# A minibinder against a gammaproteobacterial RNA methyltransferase

The target is an RNA methyltransferase from Gammaproteobacteria, possibly a single domain of the full protein. Its binding site consists of an exposed strand and the surface around it, where hydrophobic side chains are bordered by acidic ones.

Target sequence: MTQPEGFSCIGLINPKSPENVGAIMRAAGCYGVASVFYTGTRYDRAKQFVTDTKRVSDHIPLIGVERLQDVLPLGCVPVAVEMVEGAVELPRYRHPRRAFYIFGSEDEQLAKTREIREWCRDVVYIPTIGCMNLAASVNVVLYDRLAKGNRMQE

Starting design, a minibinder of 63 residues: SPDILYEVDIKGSRINEGGEIEKVRVVFKALSSLAGDRAIAATKELKAKGFHIDSADITPAKN

Folding the sequences together gives this model.
């Protein structure tokens, strides 16, 4: 297995579904993500009703936080993933060597969290016809990063 | 933003040689500029010792 270059972590705004968080944690393990951070209380409540025999979450830290801005790892570039004015199309995006990718929740656009969007240095979107499931979006961004590993920005 | 203190609270568990659950809780404070990195490091250290991470949280420290 080829090790990914650089450093990446993921921030999830108020995720709801344990199934989505589980899928994201599996992706994080596959791509060598350093940590997944999340806000809100919906996932914490929902997870107590789900038995998960997969151990992917034990491999990658999953850390609850009050605000994603408060835990940006040193030297990371915060990158919002959402279709908003000024966003860069993912195929044309050059990933930072150290990236903190921010994804909105299943039922809320990241644009409704203006503070987070304005805090992010970069904004990218996945140019698809229809809406993409949260966990699928994470996988697409992480694979695009892997595929572009030799062309990352400093 | 001014650096303020955050509390990192990590709870782990593992099965010891006797088949019993061994629990650990790691709590420390860190400035907001370092809290994320410190939490990642602490979680990975517990994992290296064989613990499953039951929860990991970063919250503002209370005065």
């Amino acid at each position: 297995m080829t090790q990914p270059e650089g450093f990446s972590c993921i921030g999830l705004i108020n995720p709801k579904s344990p199934e989505n968080v589980g899928a994201i944690m599996r992706a994080a393990g596959c791509y060598g993500v350093a940590s997944v951070f999340y806000t809100g209380t919906r996932y914490d409540r929902a997870k107590q009703f789900v038995t998960d025999t997969k151990r992917v979450s034990d491999h990658i830290p999953l850390i609850g936080v009050e605000r994603l801005q408060d835990v940006l790892p040193l030297g990371c570039v915060p990158v919002a993933v959402e279709m908003v004015e000024g966003a860069v199309e993912l195929p044309r995006y050059r990933h930072p060597r150290r990236a903190f990718y921010i994804f909105g929740s299943e039922d809320e656009q990241l644009a409704k969290t203006r503070e987070i969007r304005e805090w992010c240095r970069d904004v990218v979107y996945i140019p698809t016809i229809g809406c993409m499931n949260l966990a699928a979006s994470v996988n697409v961004v992480l694979y695009d990063r892997l595929a572009k590993g030799n062309r990352m920005q400093e | 933003s001014p650096d303020i203190l955050y509390e990192v609270d990590i709870k782990g568990s593992r099965i010891n040689e006797g088949g019993e659950i061994e629990k650990v809780r790691v709590v420390f404070k860190a400035l907001s500029s370092l809290a994320g990195d410190r939490a990642i490091a602490a979680t990975k250290e517990l994992k290296a010792k064989g613990f499953h991470i039951d929860s990991a949280d970063i919250t503002p420290a209370k005065n």

All structures and binding effects described here are computed predictions, and none has been measured.

In the starting design, the binder's third strand pairs with the target backbone at G64. The binder's first helix lies across target S35, F37 and P61, reaching target P73 at one end and the loop around target H59 at the other. Each candidate makes one edit to the running best and is compared with it, beginning with the starting design.

## The paired strand and the first helix

Our model suggests that I58F, in the binder's third strand, hinders recognition of the target. Binder I58 nestles among target I63, V65 and V71 while its backbone hydrogen-bonds to that of target G64. With phenylalanine there, the binder cannot be placed reliably. The ring is hydrophobic too, so the likely difficulty is its size or shape.

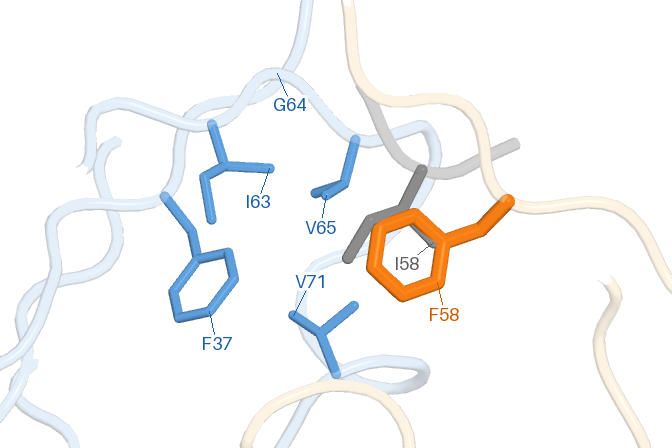
Binder edit I58F, with the old side chain in gray, the new one in orange and target F37, I63, G64, V65 and V71 in blue. Each close-up shows one of several predicted models, with close polar atoms joined by dashes; the discussion ignores those that don't recur across predictions.

I58Y is likely a large setback. No dependable binding arrangement emerges to compare with the isoleucine's contacts. Tyrosine may share the steric problem of phenylalanine while also bringing a hydroxyl among nonpolar side chains that cannot hydrogen-bond to it.

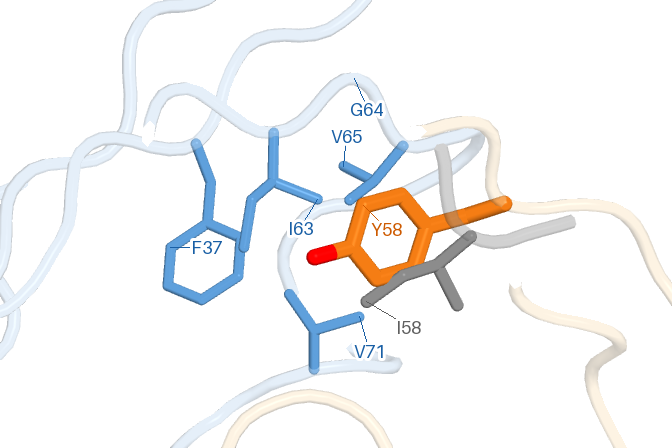
I58Y laid onto the earlier design's pose, beside target I63, V65 and V71.

If T43I is engineered into this binder, the target is expected to find it an essentially unchanged partner. Binder T43, in the first helix, rests on target P61. Isoleucine keeps that contact and reaches target I63, and binder I58 gains a backbone hydrogen bond with target E66. The contacts do not explain why these additions bring no clear benefit, and the edit is not kept.

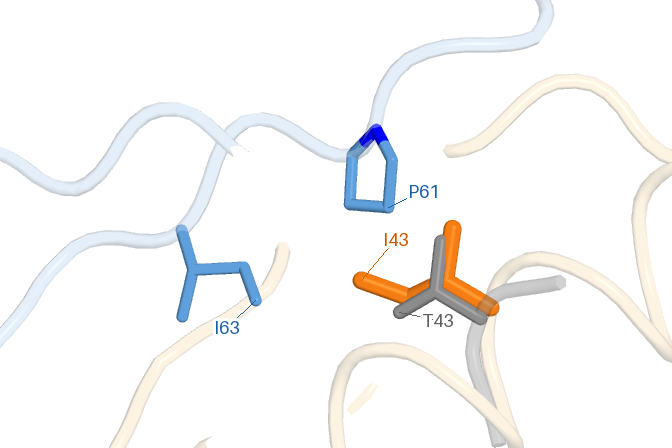
T43I beside target P61 and I63.

The I40L variant's affinity probably sinks far below that of the running best. Binder I40 projects from the first helix onto target S35 and F37, and with leucine the model no longer settles on a trustworthy complex. The two side chains are equal in size and differ in where they branch, which suggests that this surface is sensitive to shape.

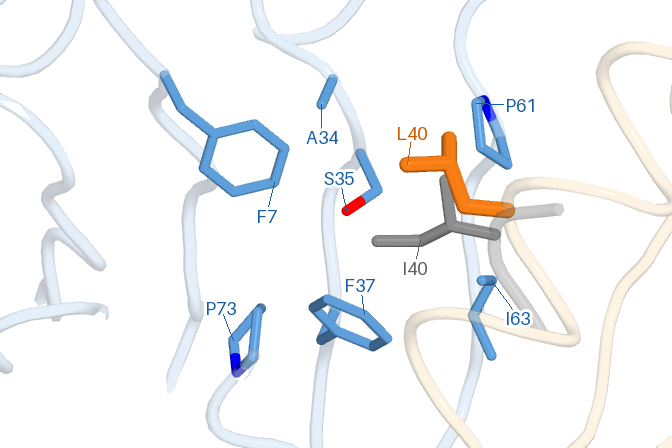
I40L with target S35, F37 and their neighbors.

After D37F, the predicted affinity for the target is lower. Binder D37, also in the first helix, touches target P73 and hydrogen-bonds to the backbone of target L74. The variant's position on the target is uncertain. A phenyl ring can stack on proline but cannot replace that hydrogen bond, which may account for the loss.

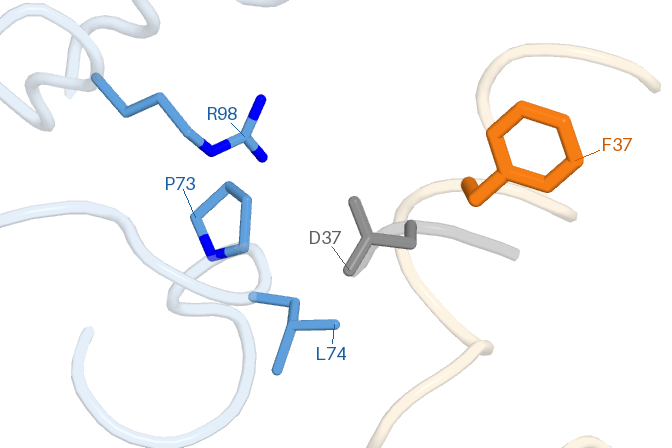
D37F near target P73, L74 and R98.

Here I40F is examined. Modelled binding to the target is greatly diminished by it. Where isoleucine sits against target S35 and F37, phenylalanine yields no credible docked structure. Aromatic pairing with target F37 is chemically conceivable, but a rigid ring may simply not fit beneath the helix. The starting design remains the running best.

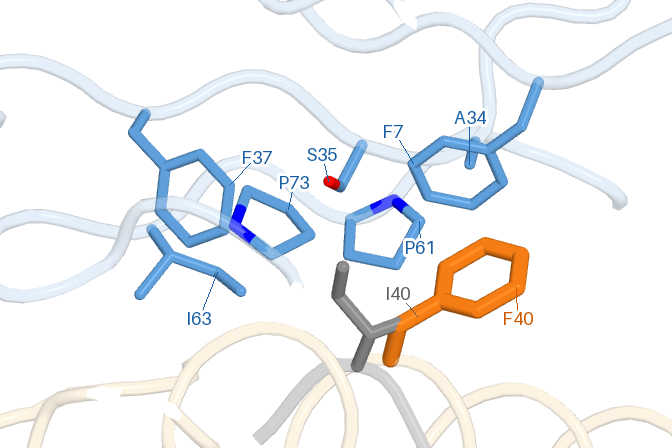
I40F facing the target surface around S35, F37 and P61.

## Along the third strand

Our model suggests that I53Y has little effect on recognition of the target. Binder I53 has no lasting contact with the target, whereas tyrosine lies against target P61 and L62 and hydrogen-bonds to the L62 backbone. Meanwhile, binder K47 loses its packing against target D58 and H59. The gains and losses may cancel, and isoleucine stays.

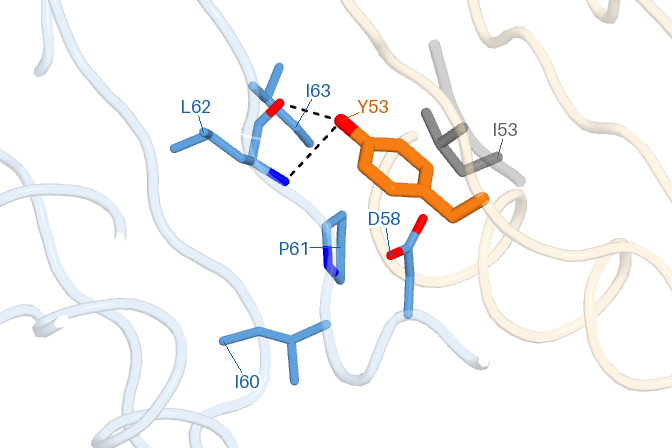
I53Y alongside target D58, I60, P61, L62 and I63.

D57H is likely an improvement. Binder D57 puts a negative charge close to another on target D44. Histidine instead hydrogen-bonds to that aspartate and leans on target G64. Relief of the repulsion and the new contacts could both contribute, and this candidate does not separate them. D57H is carried forward in the running best.

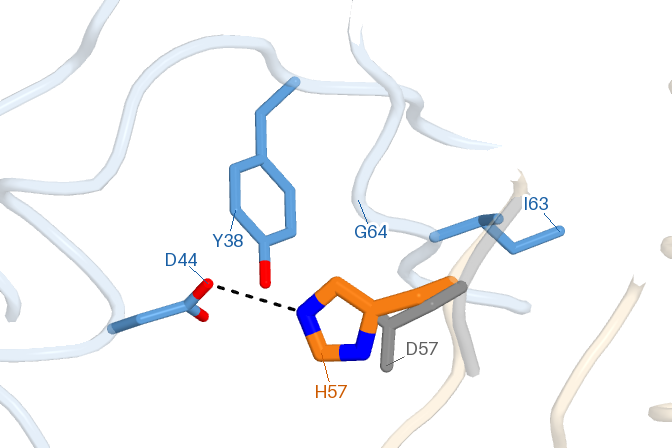
D57H with target Y38, D44, I63 and G64.

If A56F is built into this binder, the target is predicted to find it a much looser partner. Binder A56 sits against target I63 and shares a backbone hydrogen bond with target G64. The phenylalanine variant has no well-defined placement. A methyl group probably lets the strands approach closely, whereas a ring would hold them apart.

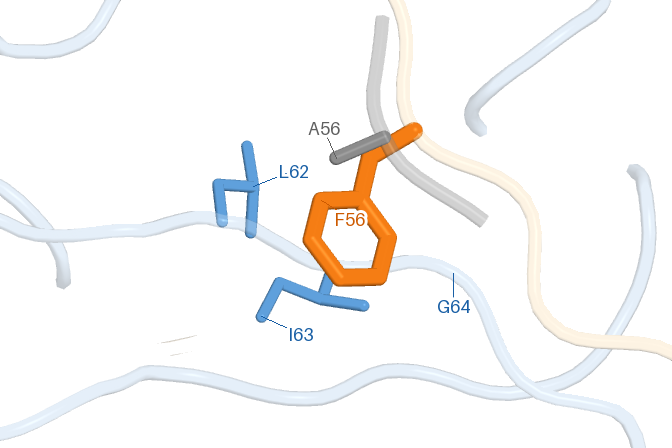
A56F superimposed on the earlier design's pose, next to target L62, I63 and G64.

The I58Q variant's affinity probably falls well below that of the running best. Glutamine offers a polar amide to target I63, V65 and V71, and the resulting complex is too uncertain to read contacts from. Burying an amide without partners is costly. Together with the aromatic edits, this suggests that binder position 58 needs a side chain that is both compact and nonpolar.

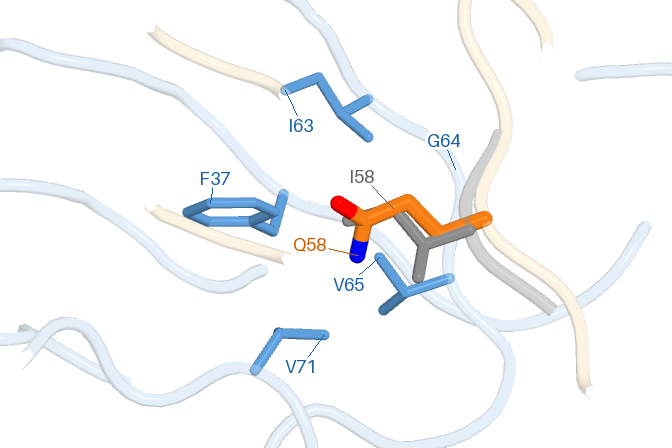
I58Q among target F37, I63, G64, V65 and V71.

## The helix face and the target loops

After I40M, the computed affinity for the target is lower. Methionine retains the isoleucine's contacts with target S35 and F37 and extends to target F7, A34 and P73, so contacts alone do not explain the drop. Its flexible chain may adapt better than leucine or phenylalanine, yet still fit less well than the β-branched isoleucine.

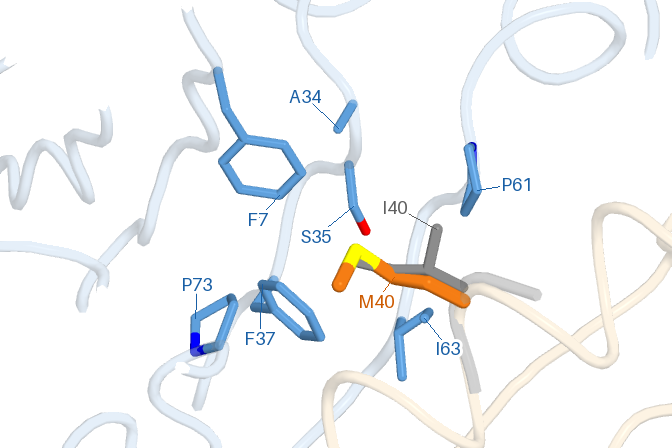
I40M surrounded by target F7, A34, S35, F37 and P73.

Here K47M is examined. Predicted binding to the target is greatly enhanced by it. In the running best, binder K47 reaches from the first helix to target D58 and H59 and hydrogen-bonds to the backbone of target I60. Methionine gives up that bond and lies along target D58, H59, I60 and P61.

Despite its aspartate, this target loop appears to suit a long, uncharged side chain. A plausible reason is that methionine covers it without the cost of stripping water from a charged amine. K47M joins D57H in the running best.

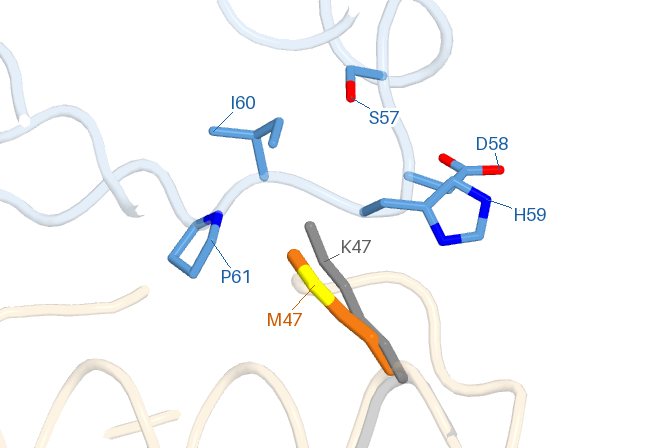
K47M beside target S57, D58, H59, I60 and P61.

Our model suggests that K44N leaves recognition of the target about where it was. Binder K44, in the first helix, touches target P61, and so does the shorter, neutral asparagine. Neither the length nor the charge of lysine seems essential to this contact. The edit is not adopted.

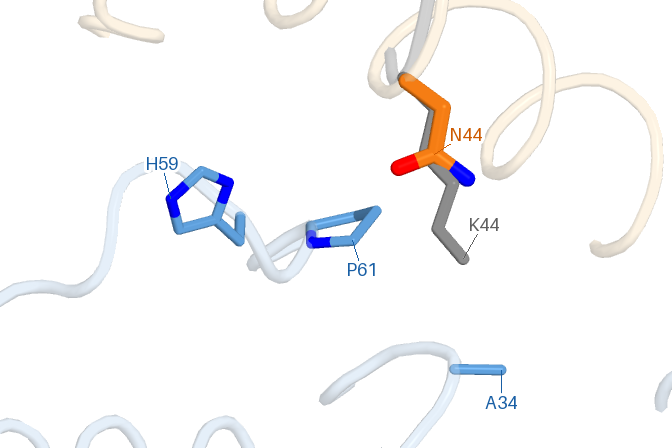
K44N near target A34, H59 and P61.

## The center of the interface

A56M is likely a major setback. Methionine still touches target I63, but the alanine's backbone hydrogen bond with target G64 is gone. The disturbance spreads along the strand: binder H57 loses its bond to target D44 and its contact with target G64, and binder I58 comes away from target I63. As with phenylalanine, extra bulk seems to pry the paired strands apart.

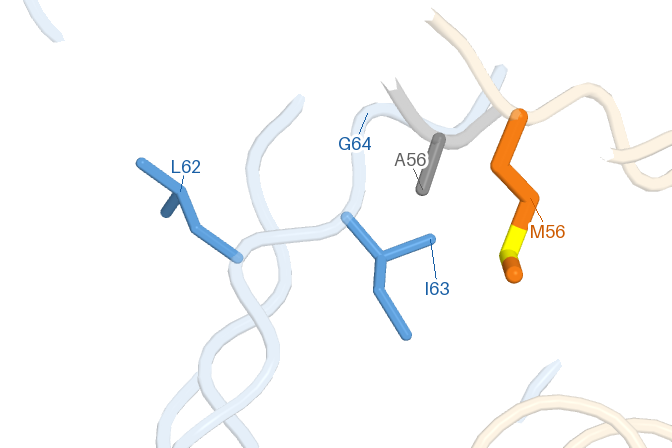
A56M opposite target L62, I63 and G64.

If G36Y is engineered into the first helix, the target is expected to find the binder a far looser partner. Binder G36 only grazes target F37 and V71. Tyrosine presses against target F37 and P73 and hydrogen-bonds to target S35. However, binder D37 loses its hold on target P73 and L74, and binder I40 trades target S35 for P61. The ring probably displaces the helix from a seat that glycine allows.

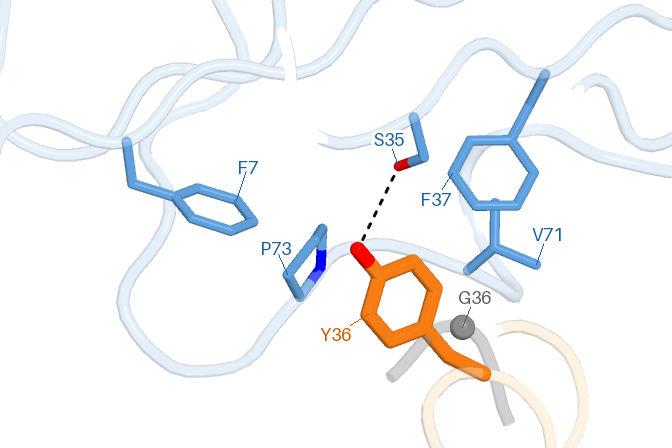
G36Y with target F7, S35, F37, V71 and P73.

## The rim of the interface

The P60Y variant's affinity probably stays level with that of the running best. Binder P60, at the end of the third strand, rests against target E66, and tyrosine does the same. The larger side chain finds no new partner, which may be why it makes little difference. Proline is retained.

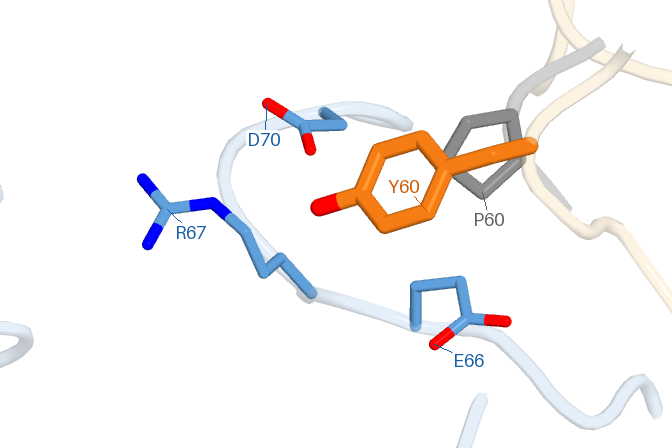
P60Y beside target E66, R67 and D70.

After Y6L, the predicted affinity for the target is higher. Binder Y6, in the first strand, both touches and hydrogen-bonds to target D70. Leucine keeps the contact without the bond, and binder S32, in a loop, now meets target D70 as well. An exposed hydrogen bond is often worth little because water competes for it, and the smaller side chain may let the loop draw closer. Y6L is carried forward.

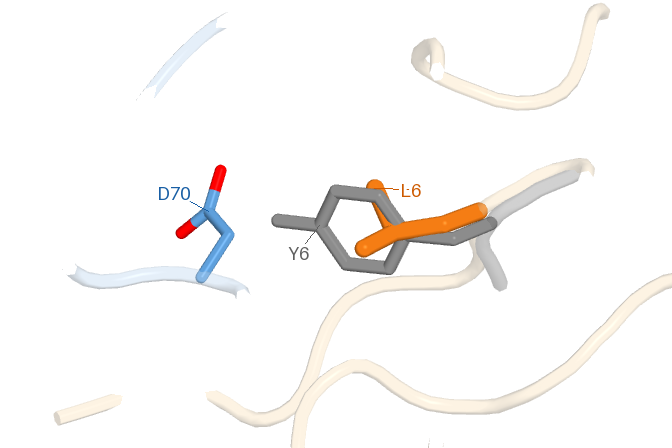
Y6L next to target D70.

Here K44N is examined again, now in a binder carrying L6. Modelled binding to the target is essentially unaffected by it. Lysine and asparagine each contact target P61, as before, which supports the view that this position has some tolerance. Lysine stays.

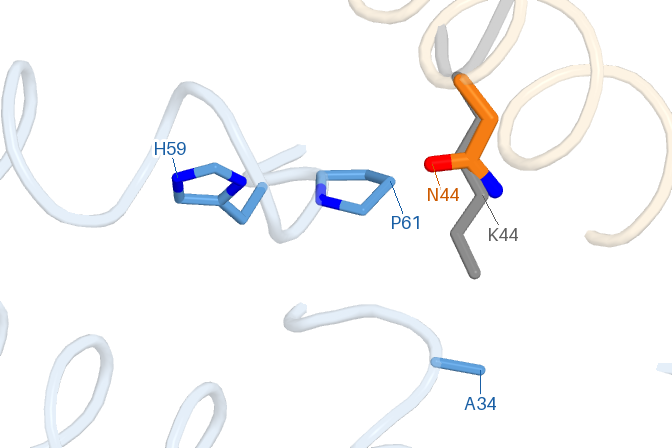
K44N with target A34, H59 and P61.

## The interface as a whole

The best design overall combines Y6L, K47M and D57H. It is predicted to bind far better than the starting design, and its interface is modelled with confidence.

Final sequence: SPDILLEVDIKGSRINEGGEIEKVRVVFKALSSLAGDRAIAATKELMAKGFHIDSAHITPAKN

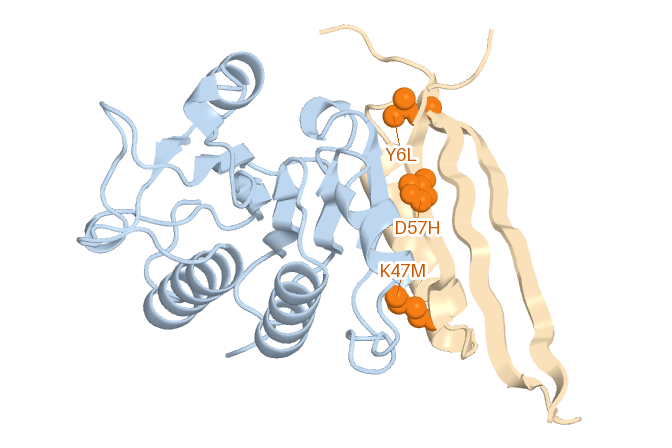
The whole final complex, with the target in pale blue, the binder in pale orange and the side chains changed by Y6L, K47M and D57H as orange spheres.

The predictions favor a binder strand paired closely with the target backbone at G64. That calls for a small side chain at binder position 56, where alanine outranks methionine and phenylalanine, and a compact aliphatic one at 58, where isoleucine meets target I63, V65 and V71. Between them, binder position 57 does better with a hydrogen-bonding partner for target D44, such as histidine, than with a negative charge.

On the binder's helix, the predictions favor glycine at 36, an aspartate at 37 that bonds to the target backbone, isoleucine at 40 against target S35 and F37, and a long nonpolar methionine at 47 along the target loop from D58 to P61. At the rim, leucine is preferred to tyrosine at binder position 6. Binder positions 43, 44, 53 and 60 accept the substitutions tried without clear gain.

The changes to avoid, according to the predictions, are added bulk at binder positions 36 and 56, an aromatic or polar side chain at 58, phenylalanine at 37, and even conservative hydrophobic swaps at 40. Extra contacts are no guarantee of tighter predicted binding, especially when they cost neighboring residues their hydrogen bonds to the target backbone.